# Nanobody design against ribosomal protein L29

The target was the 50S ribosomal protein L29 from Xanthobacter.

Target sequence: MTVSLRHQAEEAELDLMEYRDWIEILSGTQDEKARRTPEQLANMRIRLGRKEAIAETLGRLADRADARRAAEQGSTAA

Starting nanobody, numbered sequentially along the chain: QVQLVESGGGLVQAGGSLRLSCAASGRTLSRFDVGWFRQAPGKEREIVGAIRAIDGSTYYADSVRGRVTISRDYAQNTVYLQMNSLKPEDTAVYYCAAVPPFPEDLVLIPDVYKYWGQGTQVTVSS

Co-folded model of the target and the binder:
């Protein structure tokens, strides 16, 4: 089973967006069951930074792979 | 980053049935918990039911239990609310809402829902 770099980058971006949503939701809610302490939110923001780095790295790798593929198509078409 | 559009509302006689649709664009609903809510004039918004992304499990409010079913069609990126045996007190604007699943079960808490549709009116005449 083959998972392309573009697919991996898309999955990392989805994971990142979901985590951003959760930080926003949990920091803004008044509901006692959903509320988080400042320490819990700080820990989530540290994890967010890690997810941002992963998504950025995979995005760059996927962009390079796409550019290499596009250059190969232009070369064979000429 | 997801847009939700409800449809299928209208005027129906008491005892009748109606199926509401919640169509999503931008992102697939397979990665979202989806809740159906309603708001009658002069009343607070209340949950009708929800479906969890992780296992498809459903919750229904006591006021509608046995009369509604939530289902989903991932190919159409749509969640449905089937309502049967409708009563005049079911008259309301119905909304769908979505949120990525959280490890804790928060699906019943309106405050956690981030993406909301604009609503569809259901009117049940006696």
């Amino acid at each position: 089973m083959t998972v392309s770099l573009r697919h991996q980058a898309e999955e990392a971006e989805l994971d990142l967006m979901e985590y951003r949503d959760w930080i926003e939701i949990l920091s803004g809610t008044q509901d006692e069951k959903a509320r988080r302490t400042p320490e819990q939110l700080a820990n989530m923001r540290i994890r967010l930074g890690r997810k941002e780095a992963i998504a950025e790295t995979l995005g760059r790798l996927a962009d390079r792979a796409d550019a290499r593929r596009a250059a190969e198509q232009g070369s064979t078409a000429a | 980053q997801v847009q939700l559009v409800e449809s299928g509302g209208g005027l129906v006689q008491a005892g009748g049935s109606l199926r509401l649709s919640c169509a999503a664009s931008g992102r697939t609903l397979s990665r979202f918990d989806v809740g159906w809510f309603r708001q009658a004039p002069g009343k607070e918004r209340e949950i009708v039911g929800a479906i969890r992304a992780i296992d498809g499990s459903t919750y229904y409010a006591d006021s509608v239990r046995g009369r509604v079913t939530i289902s989903r069609d991932y190919a159409q990126n749509t969640v449905y609310l089937q309502m049967n045996s409708l009563k005049p007190e079911d008259t309301a604007v119905y909304y769908c809402a979505a949120v990525p699943p959280f490890p804790e079960d928060l699906v019943l808490i309106p405050d956690v829902y981030k993406y909301w549709g604009q609503g569809t009116q259901v009117t049940v005449s006696s």

All structures and mutational effects described here were computed, not measured by experiment.

## CDR3 and the target's W22

Design 1 introduced P101V/F102W into CDR3 of the starting nanobody, the first reference. P101 formed a backbone hydrogen bond with target W22, and F102 packed against target W22 and L26. Computed binding went up sharply, and this design became the reference. V101 kept the hydrogen bond, while W102 retained the old contacts and also reached target Y19 and M44. The larger indole ring probably covered more of this hydrophobic patch, although the two mutations were not tested separately.

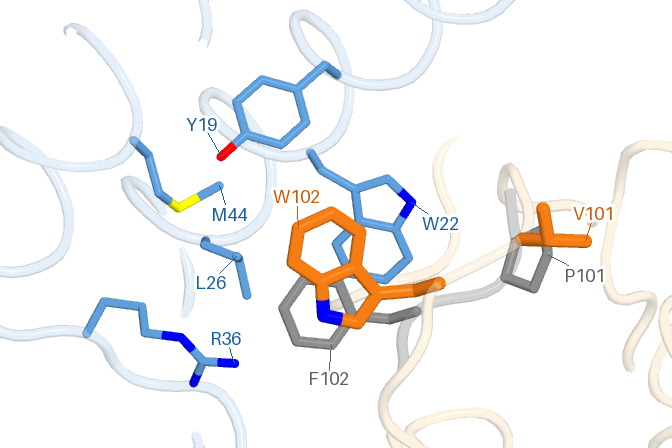
P101V/F102W near target Y19, W22, L26 and M44, with old side chains in gray, new ones in orange and target residues in blue. Here and below, any dashes link polar atoms that lie close in one sampled model; a bond that most other predictions lack is treated as absent in the text.

Design 2 carried V101F/I109M. In the reference, the backbone of V101 bonded to target W22, and I109 lay against target D31 and K33. Computed binding went down steeply. No reliable complex was predicted, so the loss could not be traced to either mutation.

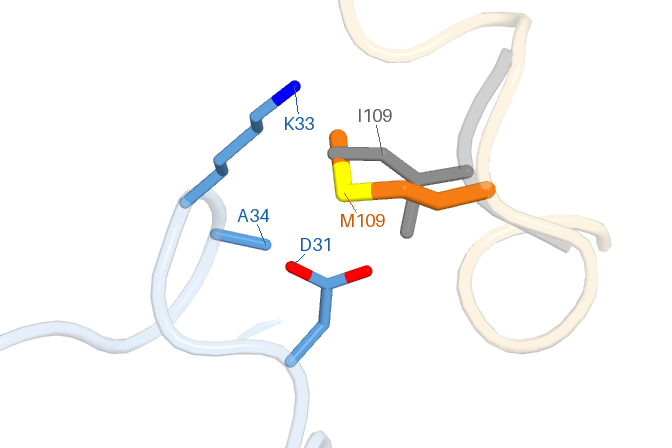
I109M beside target D31, K33 and A34.

Design 3 made the single mutation L106F, replacing a CDR3 leucine that rested on target W22. The result was a large drop in computed binding. The nanobody had no well-defined placement on the target, suggesting that the loop, with its surrounding sequence at this stage, did not readily accommodate the ring.

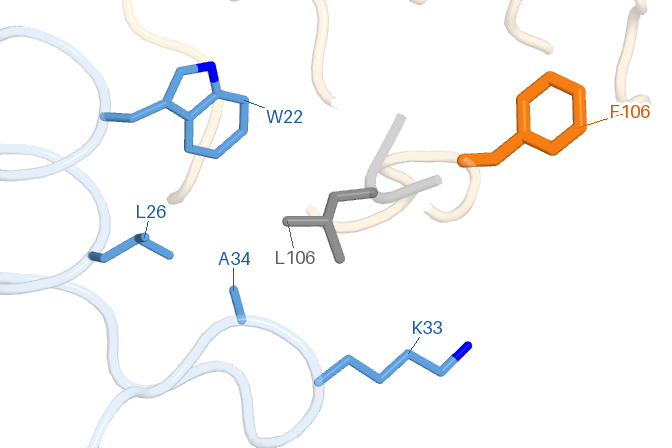
L106F with target W22, L26, K33 and A34.

## CDR1 and the outer contacts of CDR3

In design 4, R27F replaced a CDR1 arginine that packed against target M17. Computed binding went down. F27 made no persistent contact with the target, and the nanobody's P100 lost its packing against target D21. A flexible, positive side chain may have suited this acidic helix better than a rigid, neutral ring.

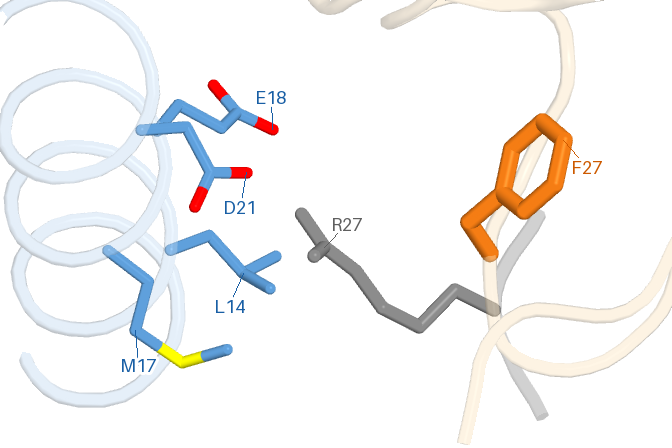
R27F near target L14, M17, E18 and D21.

Design 5 shortened three CDR3 side chains with L106A/V112A/K114T. L106 touched target W22, V112 touched W22 and I25, and K114 packed against D21 and I25 while forming salt bridges with D21 and E24. Computed binding fell a long way, and no trustworthy pose emerged. Removing hydrophobic surface and a complementary charge together was a plausible cause, but their shares could not be separated.

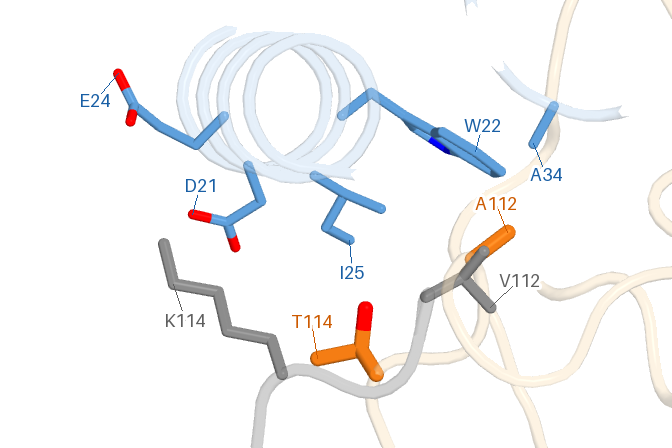
V112A/K114T near target D21, W22, E24 and I25.

Design 6 combined L106M/V112S, again altering the leucine on target W22 and the valine on target W22 and I25. Computed binding went down. Both new residues still touched W22, but S112 no longer reached I25. Elsewhere, the nanobody's I109 gained contact with target A34, and its R27 left target M17. Small, polar serine was probably a poorer partner for I25, though the methionine may also have contributed.

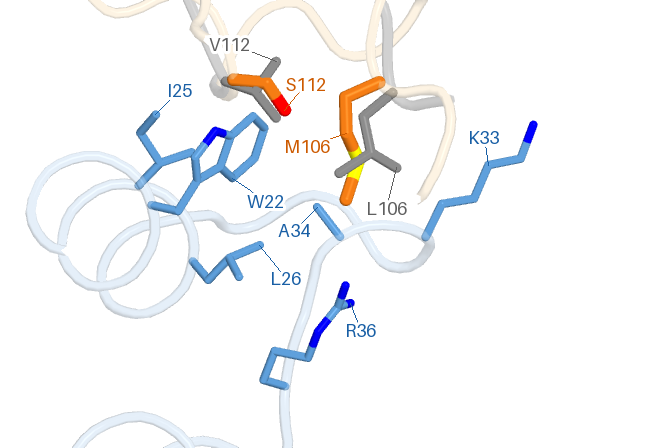
L106M/V112S with target W22, I25, L26 and A34.

Design 7 introduced R31E/I109Y/D111N. R31 in CDR1 formed salt bridges with target E11 and E18 and packed against L14. In CDR3, I109 contacted target D31 and K33, and D111 hydrogen-bonded to target T29. Computed binding dropped heavily, leaving no credible pose. A glutamate facing the target's glutamates would be expected to repel them, but the charge reversal was not tested alone.

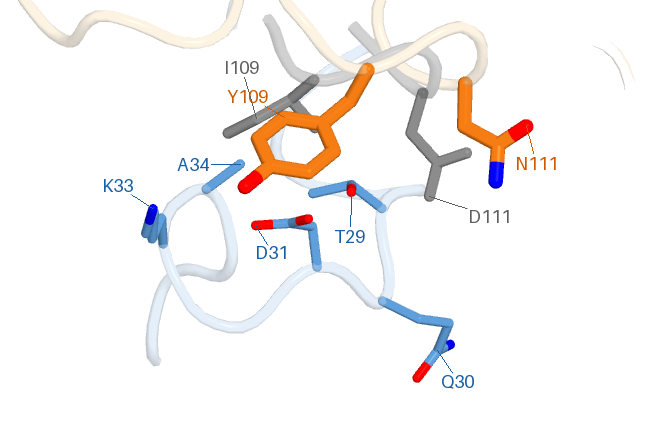
I109Y/D111N, overlaid on the reference pose, near target T29, Q30, D31 and K33.

Design 8 carried V34T, at a CDR1 position that made no lasting contact with the target. Computed binding went up, and the design became the reference. T34 also stayed clear of the target, and the nanobody's R27 lost its contact with target M17. The contacts did not explain the gain, which may have arisen within the nanobody itself.

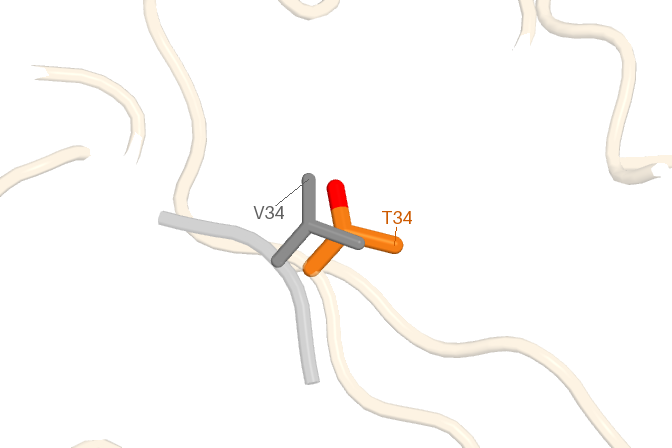
V34T, with no target residue close enough to be drawn.

## CDR3 and the target loop around D31

Design 9 made the CDR3 mutations L106F/L108G/D111Q. L106 packed against target W22, L108 had no stable target contact, and D111 only grazed target I25, T29, Q30 and D31 in this reference. Computed binding went up, making this the new reference. F106 extended from target W22 to K33 and A34, while Q111 hydrogen-bonded to target T29 and the backbone of Q30 and D31. G108 made no steady contact, and the nanobody's R27 returned to target M17.

The longer, neutral glutamine seemed well suited to reaching the backbone of this loop. L106F had lowered computed binding in design 3, so its effect apparently depended on context. G108 might have given CDR3 the freedom to seat the ring, but Q111 and the inherited T34 were also possible explanations.

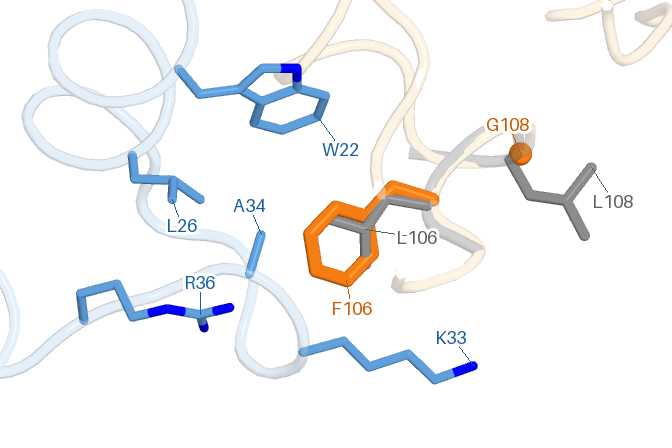
L106F/L108G near target W22, L26, K33 and A34.

Design 10 combined F106P/I109D/Y115L, all in CDR3. F106 contacted target W22, K33 and A34, I109 contacted D31 and K33, and Y115 both packed against and hydrogen-bonded to D21. There was a steep fall in computed binding, with no dependable model of the complex. Proline removed a ring and constrained the backbone, aspartate brought negative charge near target D31, and leucine lacked the tyrosine hydroxyl. Any of these could have mattered.

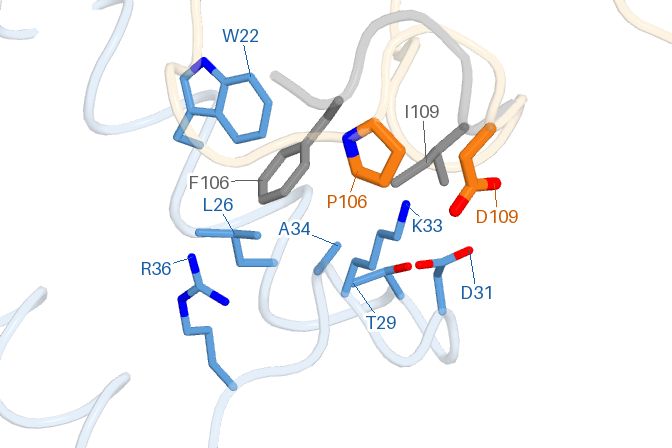
F106P/I109D, overlaid on the reference pose, with target W22, D31, K33 and A34.

Design 11 carried V101F/Q111N. V101 now only brushed target W22, whereas Q111 hydrogen-bonded to target T29, Q30 and D31. Computed binding went down sharply. F101 formed a backbone hydrogen bond with W22, but N111 made only glancing contact with target I25 and T29. Asparagine, one methylene shorter than glutamine, probably could not reach the same partners. V101F had also been part of the decline in design 2, however, and may have shared responsibility.

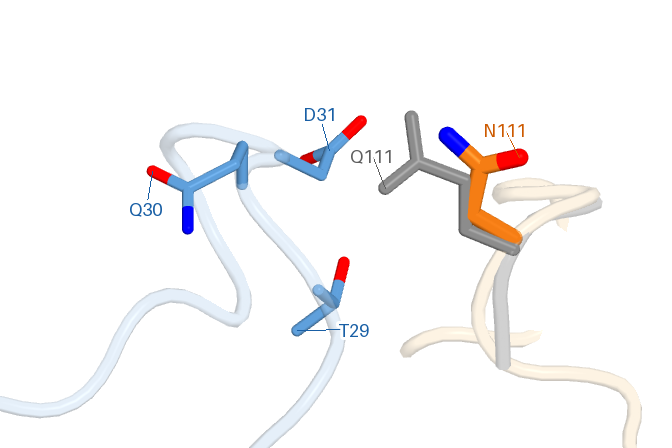
Q111N beside target T29, Q30 and D31.

## The target helix and its flanks

Design 12 introduced R31Y/W102V/I109E. R31 paired with target E11 and E18 and touched L14, W102 covered target Y19, W22 and M44, and I109 lay against target D31 and K33. Computed binding declined greatly, and the predicted placement was unreliable. The lost salt bridges, the smaller hydrophobic side chain and the added negative charge were all plausible causes.

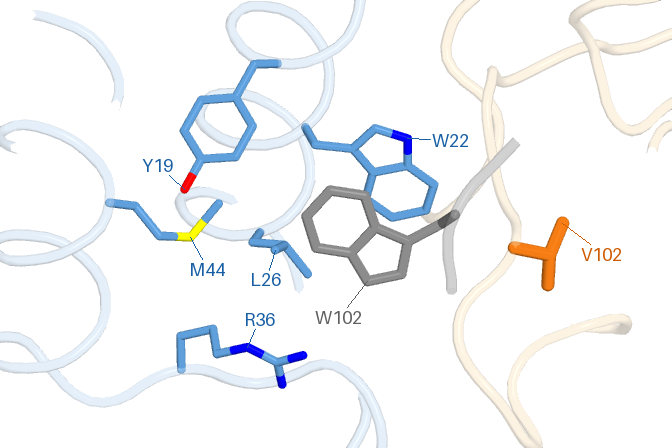
W102V, overlaid on the reference pose, near target Y19, W22, L26 and M44.

Design 13 paired P100Y/Q111K in CDR3. P100 packed against target E18, D21 and W22 and made a backbone hydrogen bond to W22, while Q111 bonded to the target's T29 to D31 segment. Computed binding went down by a wide margin, and no convincing pose was found. Tyrosine may have crowded the helix or loosened CDR3, and lysine could not reproduce the bonding pattern of an amide.

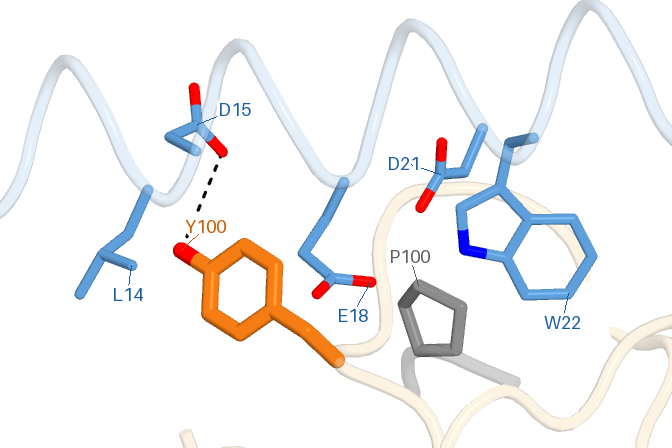
P100Y with target L14, D15, E18, D21 and W22.

Design 14 combined R27N/V99Y/F106Y. R27 now packed against target M17 and formed a salt bridge with D21. In CDR3, V99 touched target W22, and F106 touched W22, K33 and A34. Computed binding was much lower, and the arrangement of the complex was uncertain. Losing the positive charge or adding bulk around W22 could each have accounted for this.

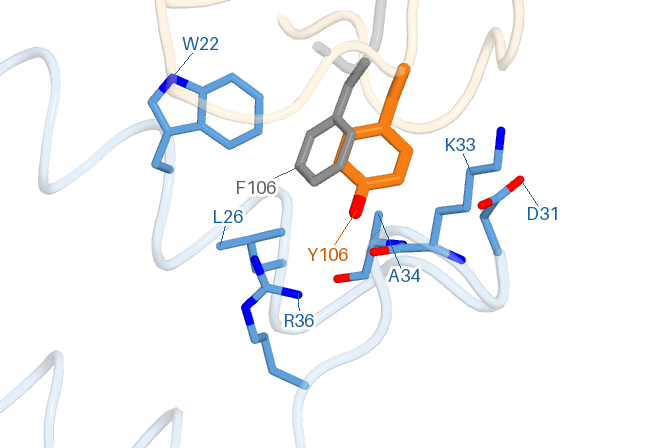
F106Y, overlaid on the reference pose, near target W22, D31, K33 and A34.

Design 15 carried I109Y/Y115D, altering the isoleucine against target D31 and K33 and the tyrosine bonded to target D21. Computed binding fell markedly. Y109 preserved the isoleucine's contacts, but D115 no longer engaged the target. The nanobody also lost R27 packing on target M17, P100 packing on D21 and the Q111 hydrogen bond to T29. Repulsion between D115 and target D21 was the likelier cause, although I109Y was never isolated.

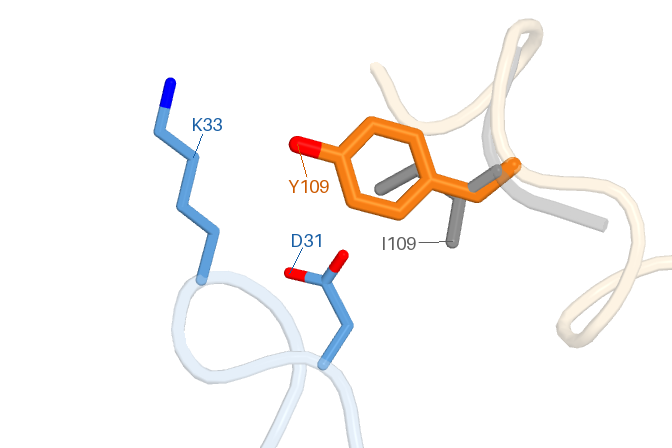
I109Y against target D31 and K33.

Design 16 made the single mutation P100Q, replacing the proline that sat against target E18, D21 and W22. Computed binding went down steeply, and no reliable pose remained. Together with design 13, this suggested that the compact, rigid proline both fitted the helix and held CDR3 in shape.

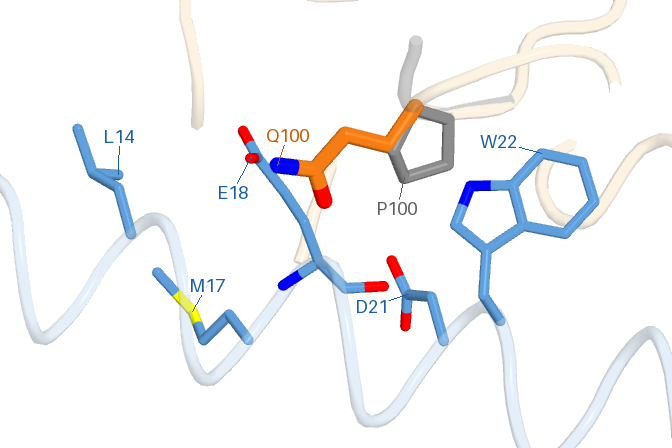
P100Q, overlaid on the reference pose, near target E18, D21 and W22.

## What the target wants from a binder

Design 9 was the best overall, carrying V34T/P101V/F102W/L106F/L108G/D111Q relative to the start. Its computed binding was far above that of the starting nanobody, and its interface was predicted with moderate confidence.

Final sequence: QVQLVESGGGLVQAGGSLRLSCAASGRTLSRFDTGWFRQAPGKEREIVGAIRAIDGSTYYADSVRGRVTISRDYAQNTVYLQMNSLKPEDTAVYYCAAVPVWPEDFVGIPQVYKYWGQGTQVTVSS

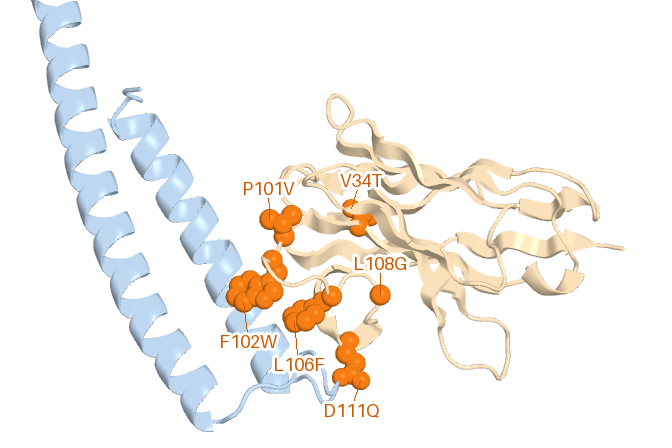
The whole final complex, with the target in pale blue, the nanobody in pale orange and side chains that differ from the start as orange spheres.

The predictions favored a hydrophobic CDR3 cluster around target W22: proline at nanobody position 100, valines at 99 and 112, and tryptophan at 102 reaching target Y19 and M44. Phenylalanine at 106 was favored only in the company of T34, G108 and Q111.

Around this core, the preferred design met the acidic target helix with positive charges and hydrogen-bond donors. Nanobody R31 faced target E11 and E18, R27 and Y115 faced D21, and K114 faced D21 and E24. Along the target loop, it placed glutamine at 111 against T29 to D31, isoleucine at 109 against D31 and K33, and E104, never varied, opposite R36.

The predictions argued against replacing nanobody P100 or putting phenylalanine at 27. Less directly, because these mutations came in combinations, they disfavored acidic residues at 31, 109 and 115, phenylalanine at 101, and shorter side chains at 102, 111, 112 and 114.